Student: The target is a TusA family sulfurtransferase from Thermoproteaceae. Its site combines loops with neighbouring helices, and the binder is an antibody Fv, numbered sequentially along each chain.

Target sequence: MRIVARYSFSRDDSCHKMGLRHPAYILMEHLQRLAPGEAVEAATDDADWALTIETIAKAAGFKVEKRAEGPVAVLLIQKIL

Starting design: VH: QVQLQESGPGLVKPSETLSLTCTVSGFSVSSGDKHWVRQAPGKGLEWLGVIGSNGNTYYNTPFTSRLTISVDTSKNQFSLKLSSVTAADTAVYYCARSLSGVIEHWGQGTLVTVSS VL: EIVLTQSPDFQSVTPKEKVTITCRASQSVHYFLHWYQQKPDQSPKLLIKHALIRLSGIPSRFSGSGSGTDFTLTINSLEAEDAATYYCQQDALLPLTFGQGTKLEIK

In silico complex, binder last:
């Protein structure tokens, strides 16, 4: 398994903080390009972000594993197969 | 416990400036995104603009020359000024707050009528 | 700007039946699509966030599905209290935009 990127989210992230697009838009674009054996990490200190990312990634067909790095949840999002 | 409440004059004369204040509780007004949305009688929702936690603003295209959104942290308030109003600006005005892009909390709305 | 087109504009429905409302985006919004309920003389109430996630306190008869450009709000067994106007809203791209609304009435 090869981790190819990490994206970070906080409670105060918003569309206009990252220009005109939603902060998680780039994460979703990257997930669509993952090859088998590749993974992406999403890191957040916010429980609502963690639930949102886990829910969406699972709905899109990715495997999600969670770990803690202090107060930060790290979601390992992996392409199945 | 998160609450937003609009206040301001319900009647504004044409060509004048519509000025509304949103008083918030249960969160700091400097946190999250603060929005104004309006709804003309019998019509759909129209997004006006936002001020973010970093103080940056974005106004919907029809309003870029007339709209100002600002924050007063000492009063835990944010506000709307819409200049040069006409009858087309008659609507219920809502203040709202979003986190992570999702507008979850809305004020009750206040009707503003533009009439001579 | 991303245009959201809802269907139908209006629907009259018998209680206990299944209702579906669709929202089509002019370009992909991924999962950044939300559903609101608005009853007469009330502010909008968030029902479903991020296309799929029902908020706490929302009855389980409400569900959301879809991603990208095509989204559906489903009311599995309509109750009389569900008579309202429903809006989809996207936050993938500024300016934020709403669909035109779908009004549900009870027969």

Tutor: Every structure and binding effect here comes from computation, not experiment. Each design is compared with the incumbent, the best so far.

Student: Heavy-chain Ser31 hydrogen-bonds to target Asp12. After S31K, how well does this antibody bind?

Tutor: Probably about as well as before, so the incumbent stays. Lysine makes no steady target contact, suggesting that the hydrogen bond is dispensable.

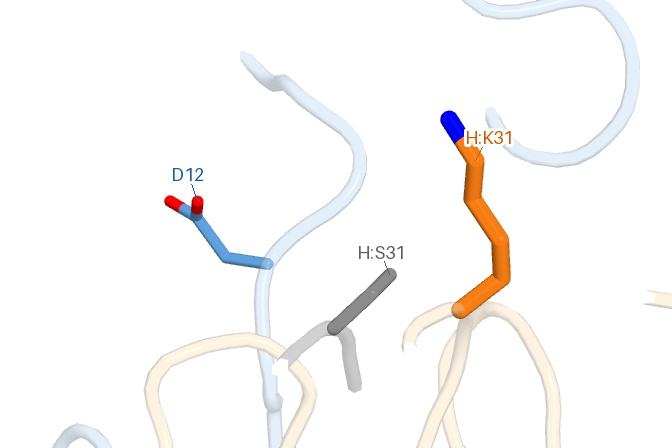
Heavy-chain S31K beside target Asp12, with the old side chain gray, the new one orange and the target blue. Only one of the repeated predictions is pictured each time, with dashes for its possible hydrogen bonds; the text follows the consensus of the predictions, so the two can differ.

Student: Heavy-chain Ser53 grazes target Asp12 and His16, while heavy-chain Tyr58 rests on target Leu20. Does S53I with Y58F improve binding?

Tutor: No, predicted binding is far worse, with no reliable pose. Isoleucine may crowd the target loop, but the lost tyrosine hydroxyl could also matter.

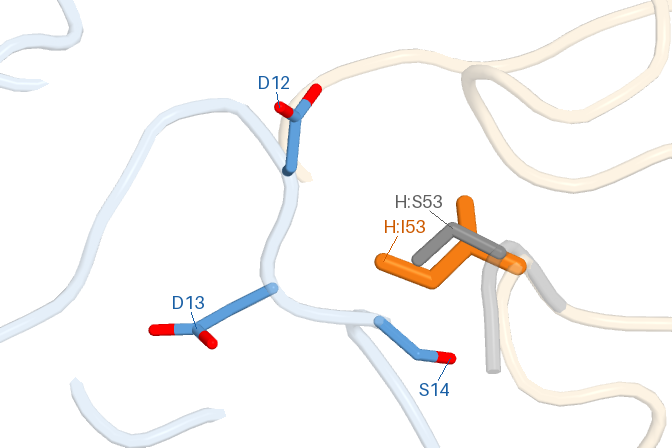
Heavy-chain S53I with target Asp12, Asp13 and Ser14.

Student: Heavy-chain Val50 has no steady target contact. Does V50A gain or lose affinity?

Tutor: It loses predicted affinity, and the pose is uncertain. Contacts don't explain this; perhaps valine supports the antibody's binding loops.

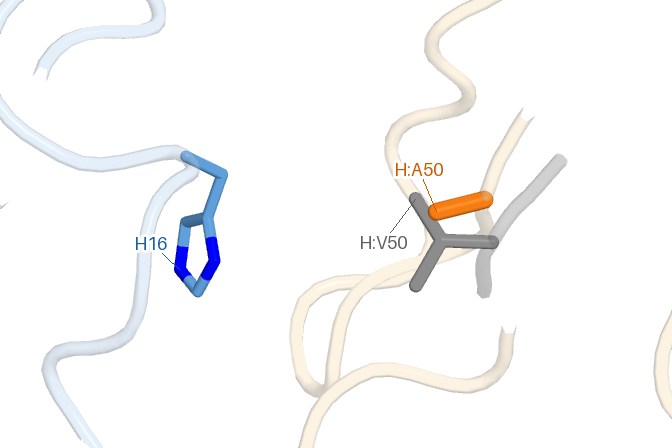
Heavy-chain V50A with target His16.

Student: The next design combines heavy-chain S31L and S53Y, both near target Asp12, with light-chain I53L, where isoleucine lies against target Thr52 and Thr55. What's the predicted effect?

Tutor: Negative, and strongly so. No dependable pose emerges. Bulky replacements for the serines may suit the polar loop poorly, though no substitution is isolated.

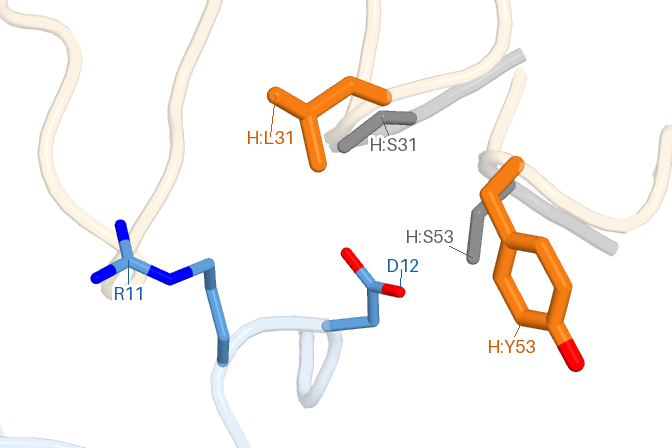
Heavy-chain S53Y and S31L, overlaid on the incumbent's pose, with target Arg11 and Asp12.

Student: Light-chain Tyr31 contacts target Met28 and Ile56. Heavy-chain Gly101 brushes target Asp13 and His22, and light-chain Asp91 brushes target Cys15 and His22. Is heavy-chain G101S with light-chain Y31F and D91S an improvement or a regression?

Tutor: A predicted regression. Without a trustworthy pose, the cause could lie with any of the three.

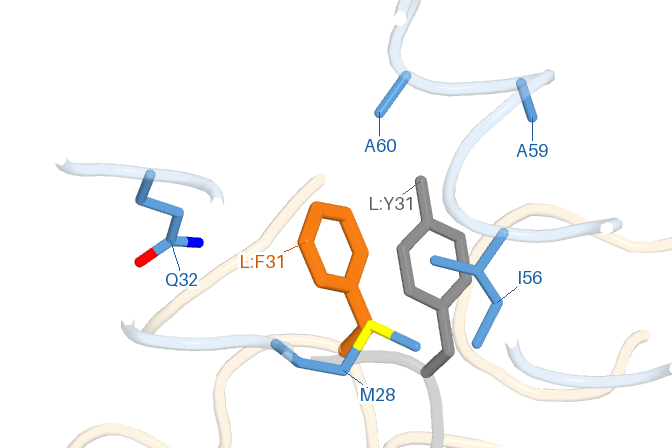
Light-chain Y31F with target Met28, Gln32, Ile56, Ala59 and Ala60.

Student: Back at heavy-chain Ser31, the partner of target Asp12, what is the expected affinity change for S31E?

Tutor: A decrease, with the pose unresolved. Since lysine is tolerated here, repulsion between glutamate and target Asp12 is a likelier cause than size or the missing hydroxyl.

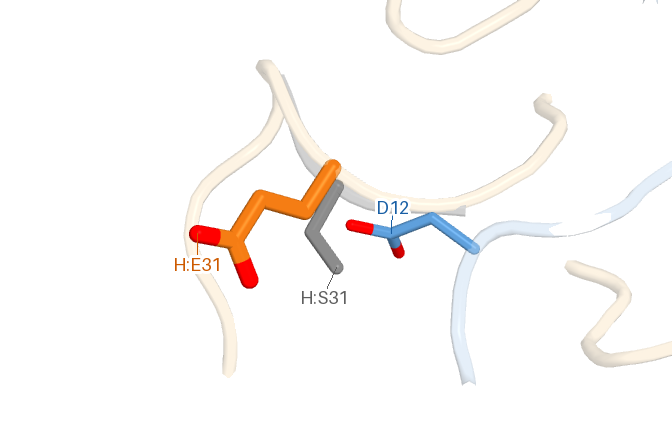
Heavy-chain S31E, overlaid on the incumbent's pose, with target Asp12.

Student: Heavy-chain Asn56 just reaches target His16, and light-chain Asp91 skirts target Cys15 and His22. After N56G and D91S together, how well does the antibody bind?

Tutor: Probably less well than before. The pose is unclear; glycine might loosen its loop, but this design cannot separate the two effects.

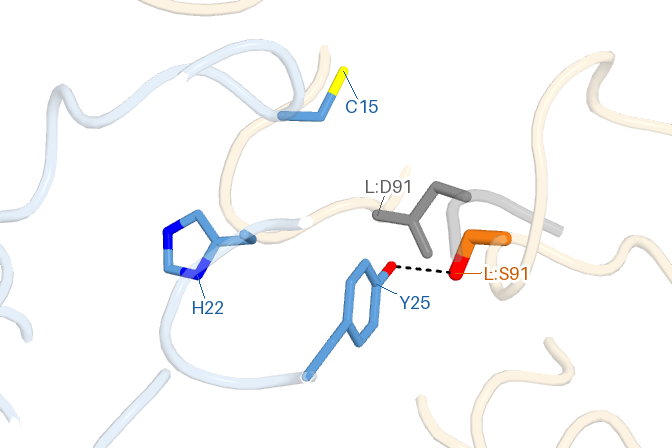
Light-chain D91S with target Cys15, His22 and Tyr25.

Student: Heavy-chain Ser100 sits against target Trp49, and its backbone hydrogen-bonds to target His22. Does S100R, together with heavy-chain N56R beside target His16, improve binding?

Tutor: Yes, predicted binding is far better, and this becomes the incumbent. Heavy-chain Arg100 forms salt bridges with target Asp46 and Asp48 and packs against Trp49 and Arg11, while heavy-chain Arg56 only grazes target His16. Light-chain Tyr31 also gains hydrogen bonds to the backbone of target Ala59 and Ala60. Pairing a long, positive side chain with two carboxylates plausibly outweighs the like charge of target Arg11, although both substitutions arrive together.

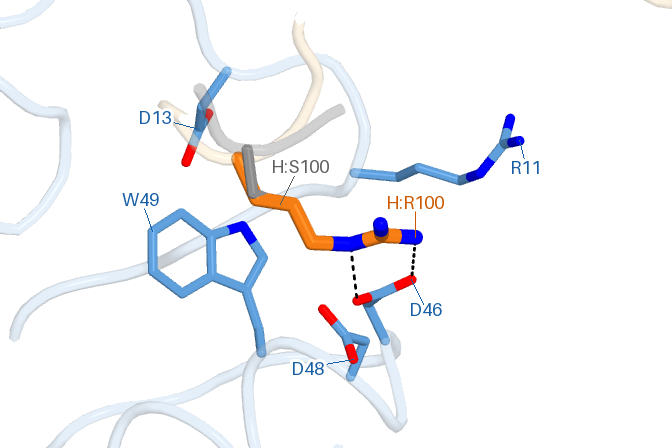
Heavy-chain S100R with target Arg11, Asp13, Asp46, Asp48 and Trp49.

Student: Heavy-chain Asp33 hydrogen-bonds to target Ser14 and the Cys15 backbone. Light-chain His30 lies on target Tyr25 and Met28 and hydrogen-bonds to Glu29. Does D33P with H30E gain or lose affinity?

Tutor: It is predicted to lose a great deal. Those hydrogen bonds vanish: the proline scarcely reaches target Ser14, and the glutamate rests on target Gln32 instead. Proline cannot replace a carboxylate's bonds, and target Glu29 may repel glutamate, so both could contribute.

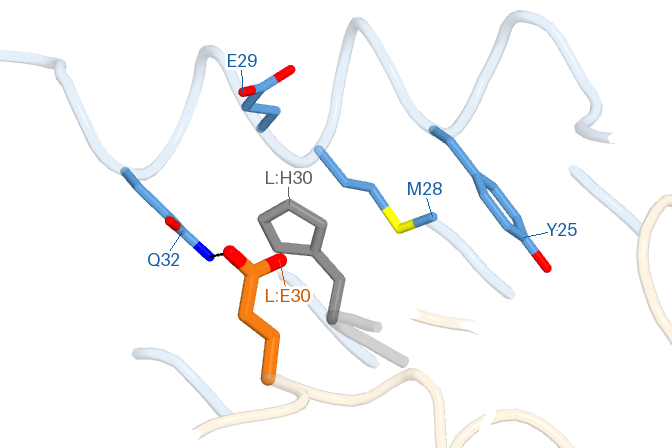
Light-chain H30E with target Tyr25, Met28, Glu29 and Gln32.

Student: Heavy-chain R100N replaces the arginine bridging target Asp46 and Asp48. With it come light-chain L52S and I53T, where both old residues touch target Thr55 and the isoleucine also touches Thr52. What's the predicted effect?

Tutor: Strongly negative. Asparagine hydrogen-bonds to target Thr52 and the Asp48 backbone, but the salt bridges go, the smaller light-chain residues cover less of the helix, and the pose shifts. The new bonds apparently cannot make up for these combined losses.

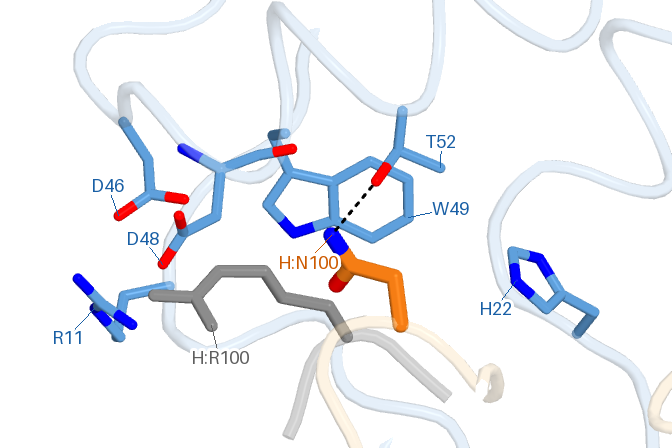
Heavy-chain R100N with target Arg11, His22, Asp46, Asp48, Trp49 and Thr52.

Student: Light-chain Asp91 now lightly touches target Arg21 and His22. Is D91S alone an improvement or a regression?

Tutor: A predicted improvement, and it joins the incumbent. Serine only brushes target His22, but heavy-chain Ser53 gains a hydrogen bond to the target Asp12 backbone, and light-chain Ala92 settles against target Tyr25. Removing a charge without a firm partner may help the interface seat. The earlier losses involving D91S may therefore reflect its companions or the different background.

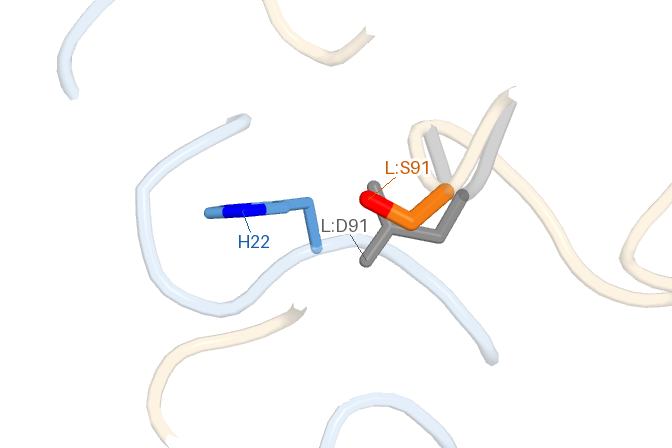
Light-chain D91S with target His22.

Student: Light-chain Leu94 packs against target Cys15 and Leu20, sharing a backbone hydrogen bond with the latter. Light-chain Val29 and Leu96 lack steady target contacts. What affinity change is expected for V29I, L94M and L96W together?

Tutor: An increase, so all three carry forward. Methionine keeps the leucine's contacts, and the other two still make no steady ones. Contacts don't explain the gain; better packing within the antibody is one possibility.

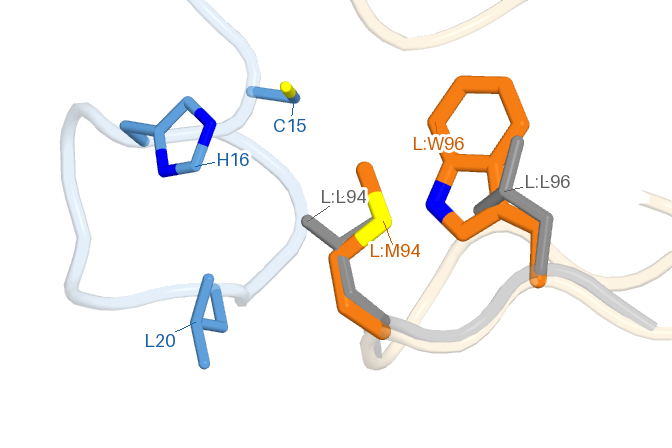
Light-chain L94M and L96W with target Cys15, His16 and Leu20.

Student: Heavy-chain Arg56 now leans on target His16. After R56N, how well does the antibody bind?

Tutor: Probably about as well as before, and the incumbent keeps arginine. Asparagine packs against target His16 too. This suggests that heavy-chain S100R supplies most of the gain from the earlier pair.

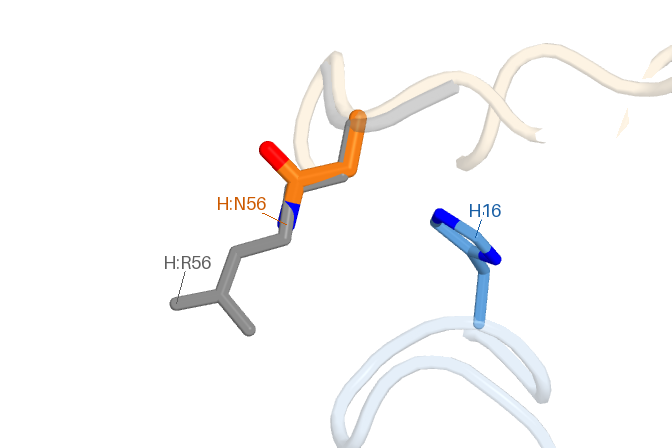
Heavy-chain R56N with target His16.

Student: Heavy-chain Gly101 grazes target His22 and Pro23, and light-chain Leu52 grazes target Thr55 and Ala59. Does G101Y with L52Q improve binding?

Tutor: No, it makes modelled binding far worse. Tyrosine hydrogen-bonds to the backbone of target Ser14 and Cys15 and packs against the loop, while glutamine meets target Thr55. However, heavy-chain Arg100 loses its backbone bond to target His22, and heavy-chain Ser31 its bond to target Asp12. The ring may win its contacts by displacing neighbours.

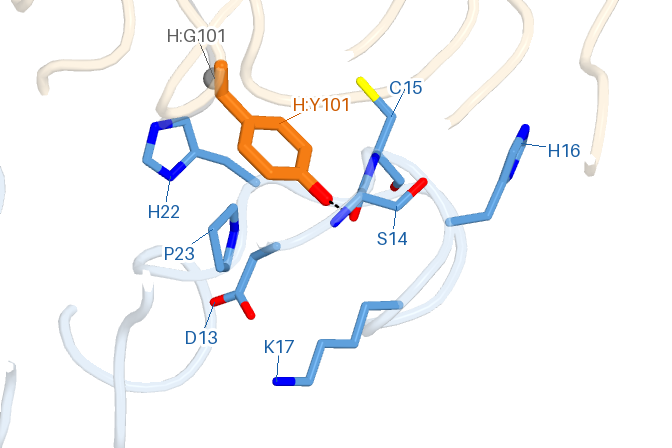
Heavy-chain G101Y with target residues including Ser14, Cys15, His22 and Pro23.

Student: Light-chain Tyr31 spans target Met28, Ile56, Ala59 and Ala60; light-chain Phe32 covers target His22, Ala24, Tyr25 and Met28; light-chain Ile53 meets target Thr52 and Thr55. Does combining Y31R, F32Y and I53V gain or lose affinity?

Tutor: It loses heavily in the prediction, with no convincing pose. Adding a charge and a hydroxyl against a largely nonpolar surface may be costly, as may shortening the isoleucine.

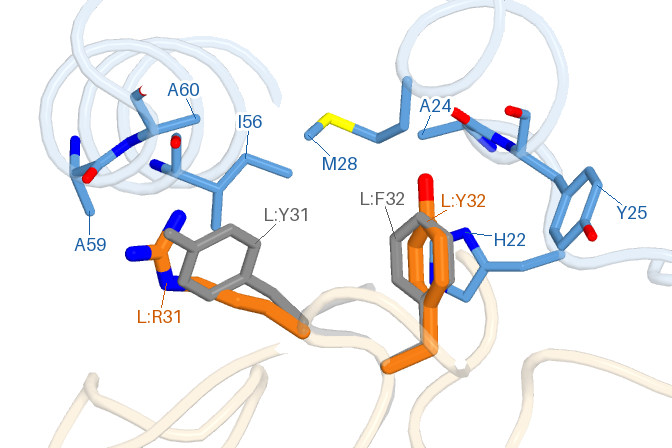
Light-chain F32Y and Y31R, overlaid on the incumbent's pose, with target residues including His22, Tyr25, Met28 and Ile56.

Student: Heavy-chain Gly52 skims target Ser14 and His16, and heavy-chain Ser53 bonds to the target Asp12 backbone. What's the predicted effect of G52Y and S53G, plus light-chain Y31F at the tyrosine bonded to target Ala59 and Ala60?

Tutor: Sharply negative. The new tyrosine lies on target Ser14, while heavy-chain Asp33 loses its packing there and its bond to target Cys15, which suggests crowding. Glycine and phenylalanine both lack the old hydroxyls and lose their bonds to the target backbone, so several causes are plausible.

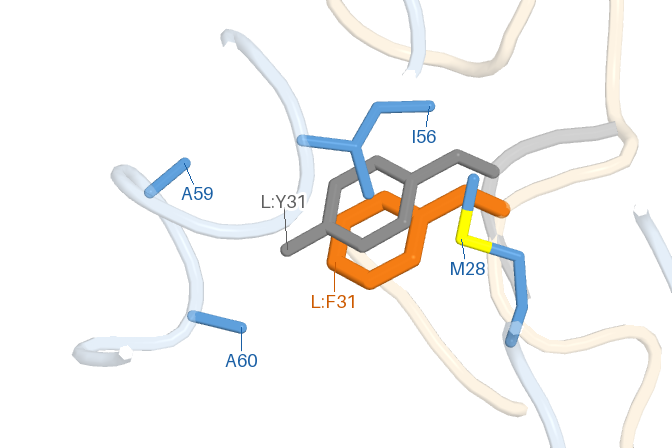
Light-chain Y31F with target Met28, Ile56, Ala59 and Ala60.

Student: Heavy-chain Arg97 and Arg100 both sit near target Arg11, with Arg100 bridging target Asp46 and Asp48, and light-chain Ser91 brushes target His22. Is combining R97S, R100Y and S91Y an improvement or a regression?

Tutor: A large predicted regression, with no settled pose. Any relief from charge repulsion is presumably outweighed: tyrosine cannot form the salt bridges, and another ring may not fit at light-chain position 91.

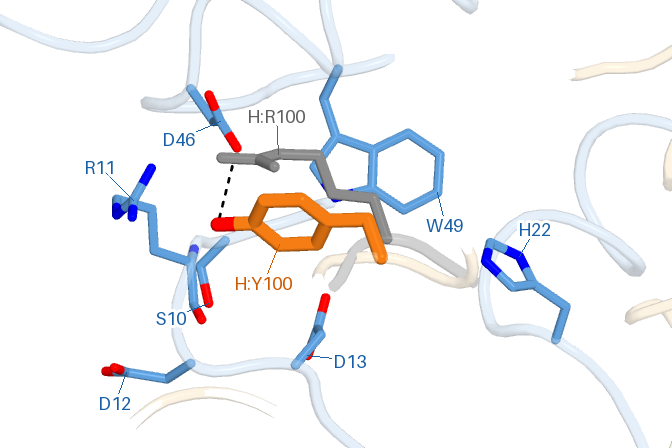
Heavy-chain R100Y with target residues including Arg11, His22, Asp46 and Trp49.

Student: Heavy-chain Asn54 makes glancing contact with target Ser14 and His16, as light-chain Leu52 does with target Thr55 and Ala59. What affinity change is expected for N54Y with L52P?

Tutor: A large decrease. Tyrosine hardly reaches target Asp12, and proline has no steady contact. Heavy-chain Ser53 loses its bond to target Asp12, and light-chain Ala92 and Leu93 come off target Tyr25. Added bulk or proline's rigidity may distort the binding loops.

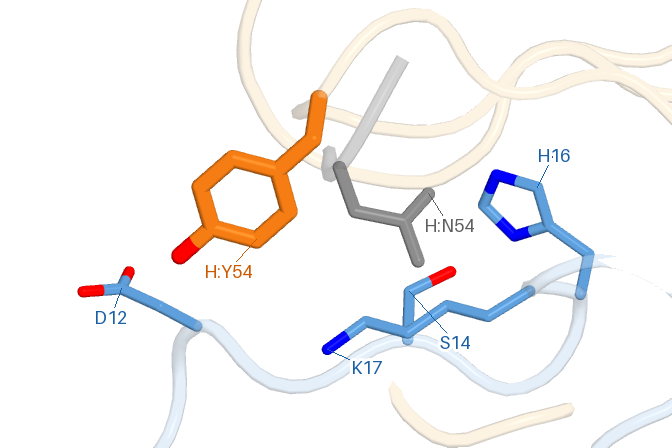
Heavy-chain N54Y with target Asp12, Ser14, His16 and Lys17.

Student: Which design is best overall?

Tutor: The incumbent with heavy-chain N56R and S100R and light-chain V29I, D91S, L94M and L96W. It is predicted to bind far better than the start, with a confidently modelled interface.

Its sequence: VH: QVQLQESGPGLVKPSETLSLTCTVSGFSVSSGDKHWVRQAPGKGLEWLGVIGSNGRTYYNTPFTSRLTISVDTSKNQFSLKLSSVTAADTAVYYCARSLRGVIEHWGQGTLVTVSS VL: EIVLTQSPDFQSVTPKEKVTITCRASQSIHYFLHWYQQKPDQSPKLLIKHALIRLSGIPSRFSGSGSGTDFTLTINSLEAEDAATYYCQQSALMPWTFGQGTKLEIK

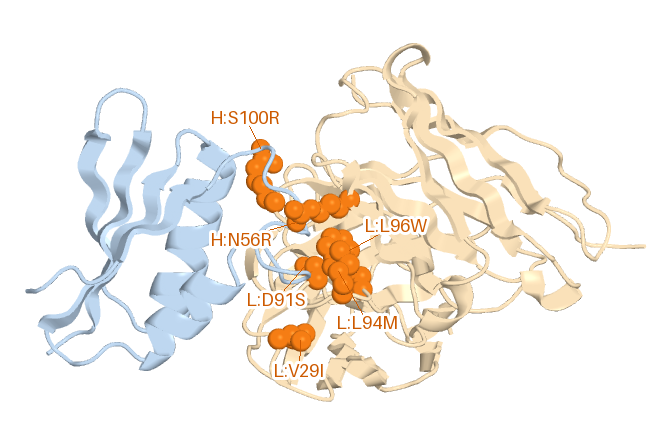
The final complex, with the target pale blue, the binder pale orange and side chains that differ from the start as orange spheres.

Student: What does this target want from a binder?

Tutor: The predictions favor arginine at heavy-chain position 100, reaching target Asp46 and Asp48 alongside Trp49. Against the helices, they favor keeping the light-chain aromatics Tyr31 and Phe32, nonpolar light-chain Ile53, and light-chain His30 as a partner for target Glu29.

Along the target's loop, they favor short hydrogen-bonding side chains, as in heavy-chain Asp33 and Ser53, while light-chain Ala92 and Met94 pair backbones with target His22 and Leu20. Small, neutral serine is preferred to aspartate at light-chain position 91. Light-chain Ile29, Met94 and Trp96 are supported only as a set, and heavy-chain positions 31 and 56 allow some variation.

The predictions disfavor glutamate at heavy-chain position 31 and alanine at heavy-chain position 50. Designs that put bulky residues at heavy-chain positions 52 to 54 or 101, or proline at heavy-chain 33 or light-chain 52, also fare poorly, though each carries other substitutions. Extra contacts seem to be worth little when established hydrogen bonds are lost in exchange.